Nanobody substitutions against a PepSY domain-containing protein

A loop proline, set between a valine and an aspartate, is the landmark of this site on a PepSY domain-containing protein from Alphaproteobacteria. The starting nanobody surrounds it with side chains from all three CDRs. All structures and binding effects here are model predictions, and experiments might show otherwise.

Target sequence: MSTAVFGLFSSFGGLVANAQTSDVEDVKNLLAAQVRDQGHTCDEPQSATKEENLSKPDEEVWDLECEDATYRVKLVPDMAAEIEKIE

Starting nanobody: QVQLVETGGGSVQAGDSLTLSCAASERISSFAYLGWYRQVPGKEREPVAALWNLDGWINYADSVEGRFTISRDNAKNTMYLRMSSLKPEDTAVYYCAARRSLSSSDPSLYWGQGTQVTVSS

Computed backbone of the complex, before any changes:
């Protein structure tokens, strides 16, 4: 919809400092889409946390907390994301 | 097909700086992943620097952190790797790579043909 950069042409009104605010809300939704695309159920993503200690240049690791489970999502550049349920 | 072309390689001496360029045939701002890799003969290609468009996060291999900087210029449709304080161990063929989207149905990673960097002691 709108860009994540400095609020350009997105929503009218309010503080749309998307460039200042974390992209975490966008990341949360994108990760949920990946999890659901692979057949998991995450109806209500609640938070996304980057696991920097587990991440490498070509492996970005996130924990996505959904209502009934936490999913560890490992993004790799040449494969579908690796998804592990870690409740 | 995404086409990527690296330029800027060459021979330099230890301590020198060099900037590599990667020109893309498609809009570079829309790729889900942009990365630089290098390969020494007889070894596997290894990641050097990466930019994930998901959150704009840039990560470097430990061996180059603090010395190399990945960046991009969306108007020129070009990604860069600025390499400073070069060491003989940085001698390799450098490749840029890009992935169009995170979709699990299209996990293709596109590669350039590579550019040689040689660092003499």
């Amino acid at each position: 919809m709108s860009t994540a950069v400095f609020g350009l042409f997105s929503s009218f009104g309010g503080l749309v400092a998307n460039a200042q605010t974390s992209d975490v809300e966008d990341v949360k939704n994108l990760l949920a889409a990946q999890v659901r695309d692979q057949g998991h159920t995450c109806d209500e993503p609640q938070s996304a946390t980057k696991e920097e200690n587990l991440s490498k240049p070509d492996e970005e690791v996130w924990d996505l907390e959904c209502e009934d489970a936490t999913y560890r999502v490992k993004l790799v550049p040449d494969m579908a994301a690796e998804i592990e349920k870690i409740e | 097909q995404v086409q990527l072309v690296e330029t800027g390689g060459g021979s330099v001496q230890a301590g020198d700086s060099l900037t590599l360029s990667c020109a893309a045939s498609e809009r570079i701002s829309s790729f889900a992943y942009l990365g630089w890799y290098r390969q020494v003969p007889g070894k596997e290609r290894e990641p050097v620097a990466a930019l994930w468009n998901l959150d704009g996060w840039i990560n470097y291999a430990d061996s180059v952190e603090g010395r190399f900087t990945i960046s991009r210029d969306n108007a020129k449709n070009t990604m860069y790797l600025r390499m400073s304080s070069l060491k003989p161990e940085d001698t390799a063929v450098y490749y840029c790579a890009a992935r169009r989207s995170l979709s699990s149905s299209d996990p293709s990673l596109y590669w350039g043909q590579g550019t040689q960097v040689t660092v003499s002691s």

Numbering is sequential along each chain, with no antibody scheme applied. The proline is target P77, which lies against binder Y33, W52, R99 and L109. CDR2 also covers a second target loop, around P57, and the charged strand residues K50 and E60. Every substitution is in the binder, and each mutant is made from the running best and compared with it.

The mutant P107->V, in CDR3, is predicted to bind better. The proline rests on target M79, while the valine reaches both M79 and A80. Its branched side chain and freer backbone probably fit this nonpolar stretch of loop more closely. V107 joins the running best.

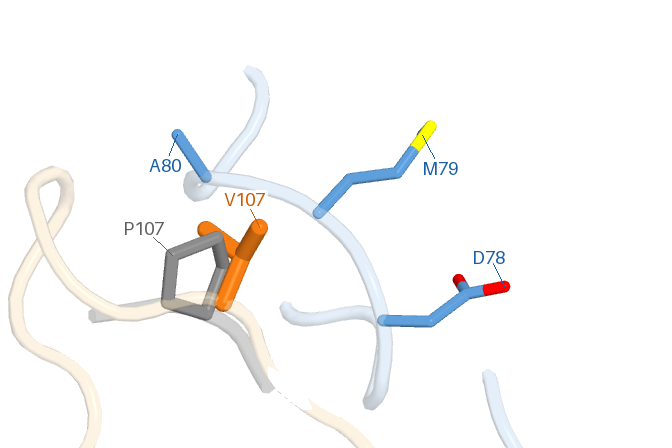
P107->V beside target D78, M79 and A80, with the old side chain in gray, the new one in orange and target residues in blue. Throughout, dashed lines are the polar contacts of just the one model drawn; the discussion ignores those that don't recur across predictions.

Combining W52->V in CDR2 with R99->K in CDR3 gives a mutant predicted to bind far worse, and no reliable pose emerges. Binder W52 spans both target loops, hydrogen bonding to the P57 backbone and lying against D58, E60, L75, V76 and P77. Binder R99 hydrogen bonds to the backbone of target V76, P77 and M79. Valine is much smaller than tryptophan, and lysine lacks arginine's broad array of donors, so either could explain the loss. Neither is kept.

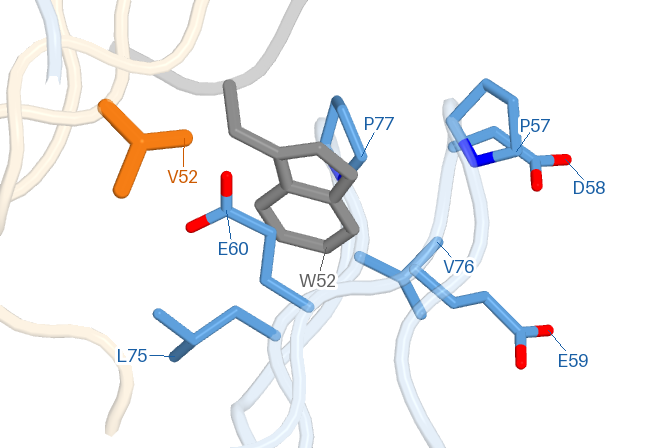
W52->V among target P57, D58, E60, L75, V76 and P77.

With N59->Y in CDR2, the nanobody is predicted to bind worse. The asparagine touches target K56 and P57. The tyrosine adds S55 and E60, with a hydrogen bond to E60, but binder W57 loses its own hold on those same residues. The two large rings may be competing for one surface. The running best is unchanged.

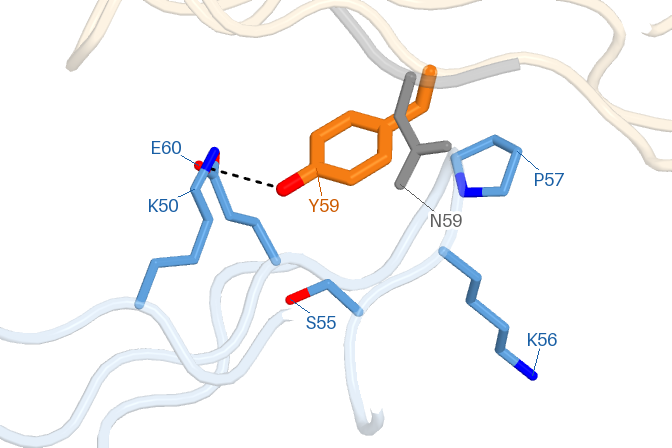
N59->Y near target K50, S55, K56, P57 and E60.

D55->N in CDR2 and L102->I in CDR3 are together predicted to bind far worse, and the complex cannot be placed with confidence. In the running best, binder D55 forms a salt bridge with target K50 and touches W62, though it sits near the like charge of E60. Binder L102 leans on target L75. One substitution removes a charge and the other moves a hydrophobic branch, and this mutant cannot separate their effects. Both are dropped.

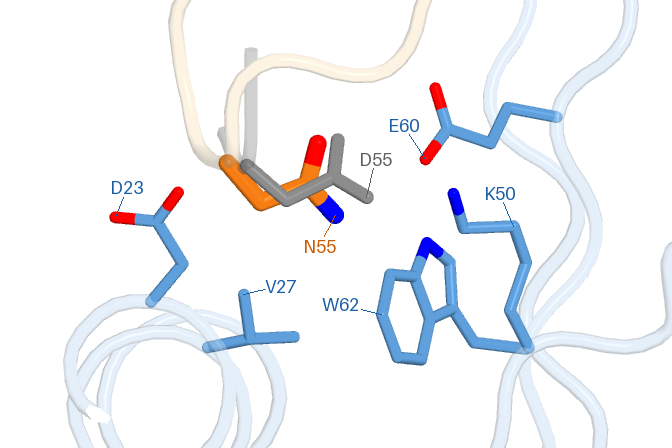
D55->N laid onto the earlier design's pose, with target V27, K50, E60 and W62.

A32->F, in CDR1, is predicted to improve binding. The alanine has no lasting contact with the target, whereas the phenyl ring reaches target L75 and probably shields that hydrophobic strand residue from water. Binder W52 also picks up target E59, and binder L102 picks up Q34. F32 is carried forward.

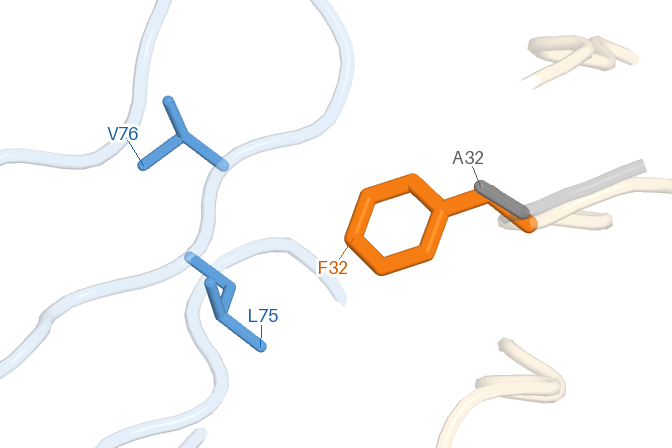
A32->F next to target L75 and V76.

Made alone, D55->N is predicted to bind worse. The asparagine gives up the salt bridge to target K50 and the contact with W62, and lies against V27 instead. Nearby contacts rearrange: binder N59 gains hydrogen bonds to target K50 and E60, while binder L54 trades target L31 for L75. Pairing with the lysine seems to be worth more than relief from the nearby glutamate, and D55 stays.

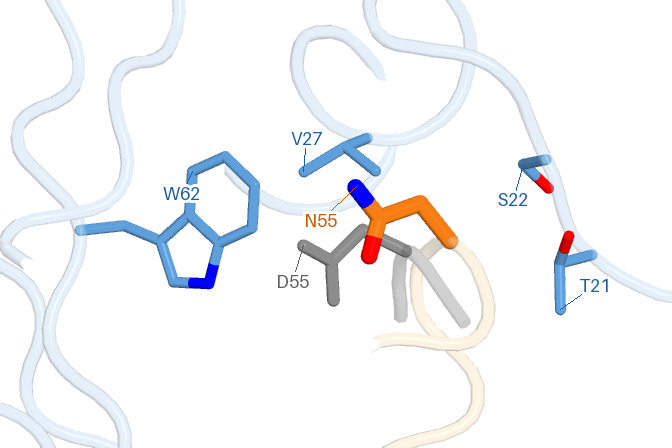
D55->N with the old binder laid onto the new pose, near target S22, V27 and W62.

The CDR3 mutant S105->R is predicted to bind about as well as the running best. The serine makes no consistent contact, and the arginine forms a salt bridge with D37 on the target helix. An exposed ion pair may only just repay the cost of displacing water and ordering a long side chain. It is not adopted.

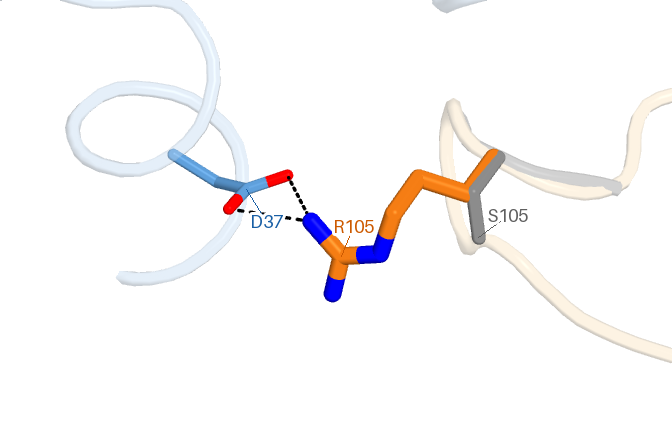
S105->R and target D37.

When W57->S and N59->Y are made together in CDR2, the mutant is predicted to bind better. The tryptophan lies across target K50, E52, S55 and E60, and the serine replaces all that with a hydrogen bond to K50. At binder position 59, the asparagine's bond to the target K56 backbone gives way to tyrosine hydrogen bonds with K50 and E60, and the tyrosine packs along S55, K56, P57 and E60. Since the same tyrosine does worse beside W57, the small serine plausibly gives it room. Both substitutions enter the running best.

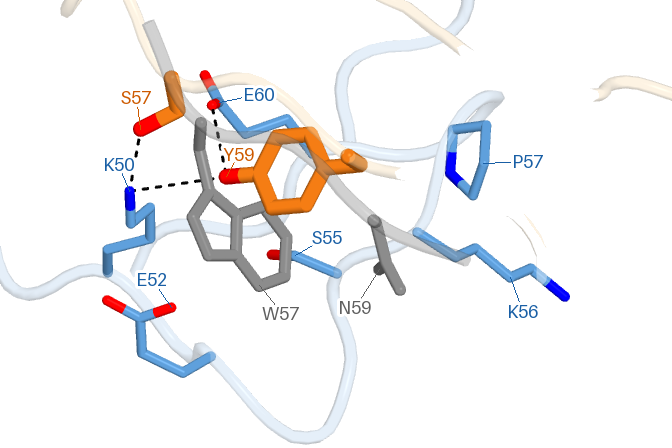
W57->S and N59->Y against target K50, E52, S55, K56, P57 and E60.

Y33->W in CDR1 with S57->F in CDR2 is predicted to bind far worse. The tryptophan keeps the tyrosine's contact with target P77 and adds a hydrogen bond to the target P57 backbone. The phenylalanine loses the serine's bond to target K50 and only grazes K50 and E60. In CDR3, binder S104 and V107 slip off target A80 and D78, respectively. Renewed bulk beside binder Y59 is a plausible cause, but the larger ring at 33 may share the blame. The pair is discarded.

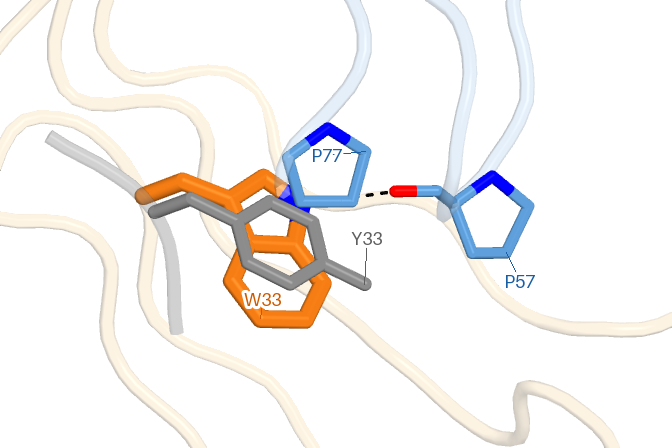
Y33->W with target P57 and P77.

For the CDR2 pair D55->I and Y59->W, the prediction is far worse binding. The isoleucine touches target L75 in place of the salt bridge to K50. The tryptophan retains only target P57 from the tyrosine's contacts, so neither position now bonds to K50. Binder L54 also leaves target V27, L31 and W62, which suggests that the whole loop has been unseated. The running best stands.

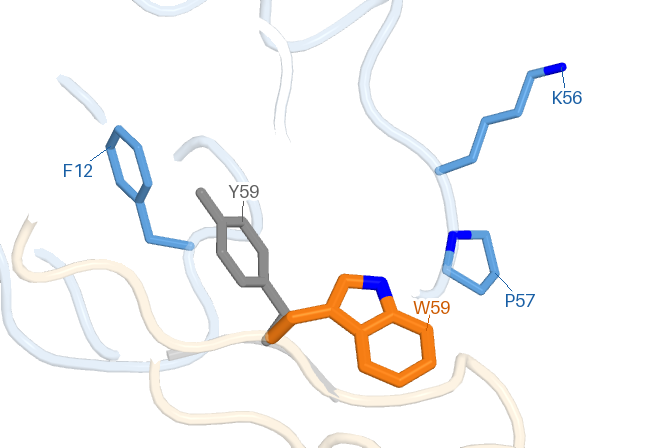
Y59->W with the old binder laid onto the new pose, near target F12, K56 and P57.

The reversion Y59->N, with binder S57 still in place, is predicted to bind worse. The asparagine holds only target K56, through packing and a backbone hydrogen bond, and the tyrosine's bonds to K50 and E60 are gone. Binder S57 gains a bond to target E60, apparently too little to compensate. The tyrosine therefore contributes in its own right, and it is retained.

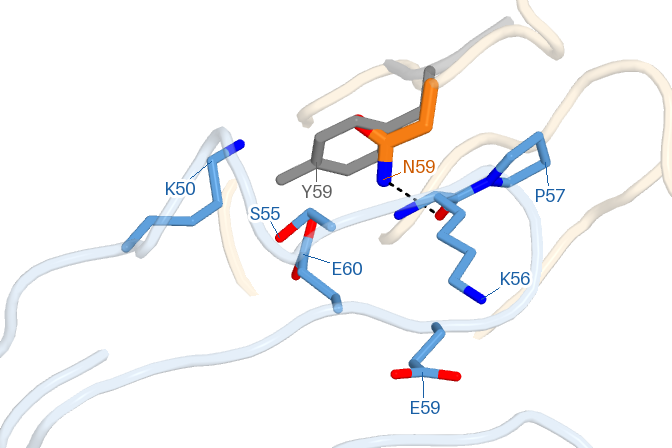
Y59->N beside target K50, S55, K56, P57 and E60.

A mutant carrying F32->T in CDR1 and G56->Y in CDR2 is predicted to bind far worse. The threonine loses the phenylalanine's contact with target L75, and binder W52 loses target D58 and E59. The glycine has no steady contact, and the tyrosine merely brushes target N18. Glycine may allow a turn that tyrosine strains, though the contacts cannot establish that. Neither substitution goes forward.

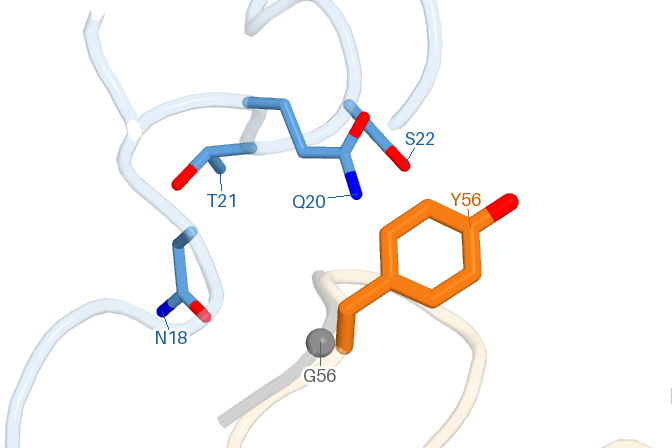
G56->Y near target N18, Q20, T21 and S22.

S103->N in CDR3 leaves predicted binding essentially unchanged. Serine and asparagine both just skim Q34 on the target helix, so the exchange of small polar groups seems to have little to act on. The serine remains.

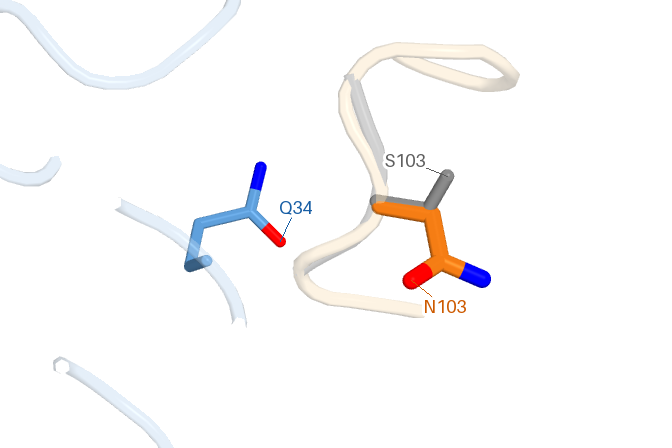
S103->N and target Q34.

On its own, F32->T is predicted to bind worse. The threonine again makes no lasting contact, and binder W52 again loses target D58 and E59. Binder L54 and L102 move onto target L75, with L54 leaving W62, but they seem a poor replacement for the ring. The loss is smaller than with G56->Y included, which suggests a separate cost for that tyrosine. F32 is kept.

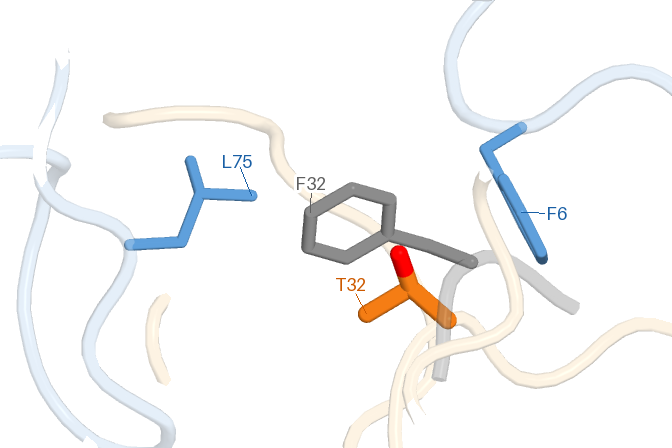
F32->T with target F6 and L75.

Y59->L gives a CDR2 mutant predicted to bind far worse, with no dependable pose. Leucine has neither the flat ring that lies along target S55, K56 and P57 nor a hydroxyl for K50 and E60. A purely nonpolar group beside those charges is probably unfavorable, although there are no new contacts to confirm this. It is set aside.

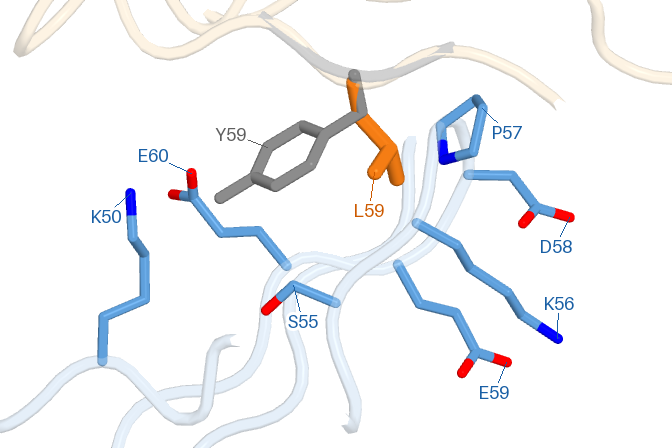
Y59->L laid onto the earlier design's pose, with target K50, S55, K56, P57 and E60.

Restoring two starting residues, Y59->N and V107->P, is predicted to make binding far worse. The asparagine touches only target K56 and P57, without the tyrosine's hydrogen bonds. The proline keeps target M79 but gives up the valine's contacts with D78 and A80. The drop exceeds that of Y59->N alone, consistent with the earlier gain from V107. The running best keeps both its residues.

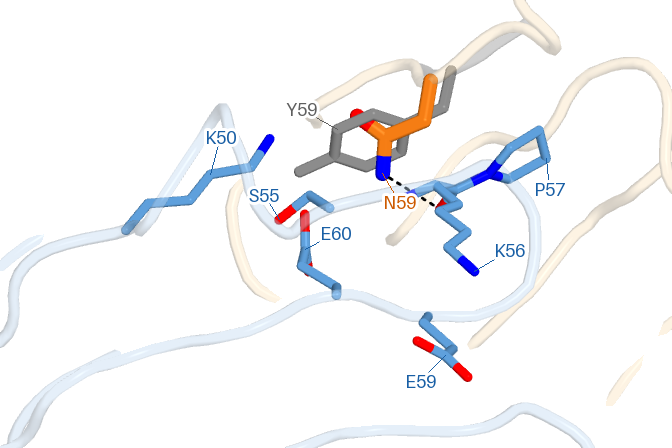
Y59->N near target K50, S55, K56, P57 and E60.

The single substitution Y59->W is predicted to bind worse. The indole packs broadly on target K50, E52, S55, K56 and P57 and still hydrogen bonds to E60, but the bond to K50 disappears, and binder V107 loses target A80. Tryptophan's ring nitrogen only donates, whereas tyrosine's hydroxyl can both accept from lysine and donate to glutamate, which may explain the preference. Y59 stays.

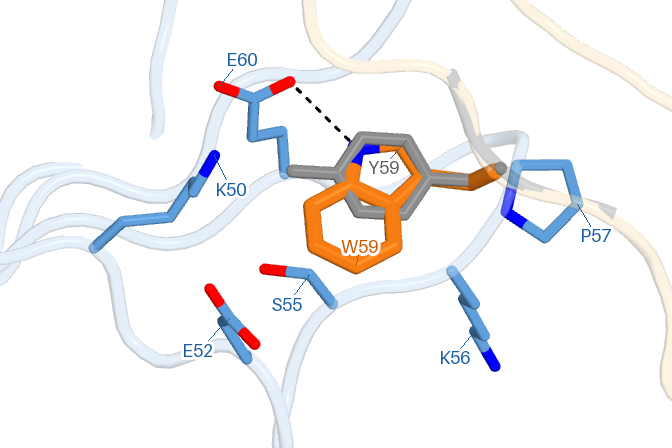
Y59->W against target K50, E52, S55, K56, P57 and E60.

The best design overall carries A32->F, W57->S, N59->Y and P107->V. It is predicted to bind far better than the starting nanobody, with a confidently modelled interface.

Final nanobody: QVQLVETGGGSVQAGDSLTLSCAASERISSFFYLGWYRQVPGKEREPVAALWNLDGSIYYADSVEGRFTISRDNAKNTMYLRMSSLKPEDTAVYYCAARRSLSSSDVSLYWGQGTQVTVSS

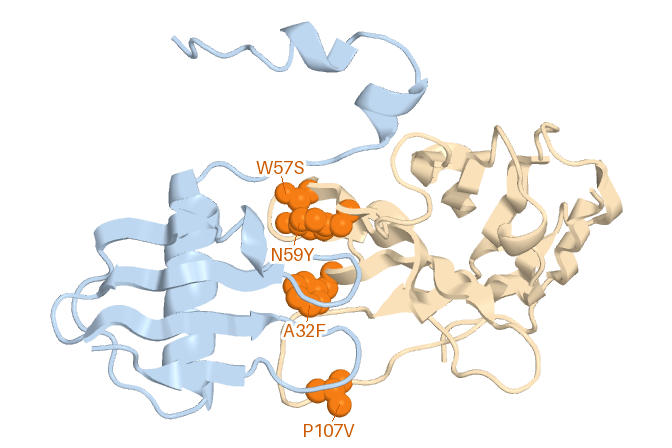
The whole final complex, with the target in pale blue, the binder in pale orange and the side chains that differ from the start as orange spheres.

The predictions favor a binder that grips both target loops and satisfies the charges beside them. Binder W52 bridges the loops and R99 bonds to the backbone around target P77, so both are worth preserving, although they are only tested together. Binder Y33 and L109 flank that proline, and L54 covers target V27, L30, L31 and W62. Target L75 favors a large hydrophobic ring at binder position 32, and target D78, M79 and A80 favor valine over proline at 107. Around target K50 and E60, the preferred arrangement is aspartate at binder 55, a small polar residue at 57 and tyrosine at 59.

The predictions weigh against removing the charge at binder 55, putting a bulky ring at 57 beside Y59, replacing that tyrosine with asparagine, leucine or tryptophan, and probably enlarging G56. The polar substitutions tried at binder 103 and 105, facing the target helix, bring no predicted gain.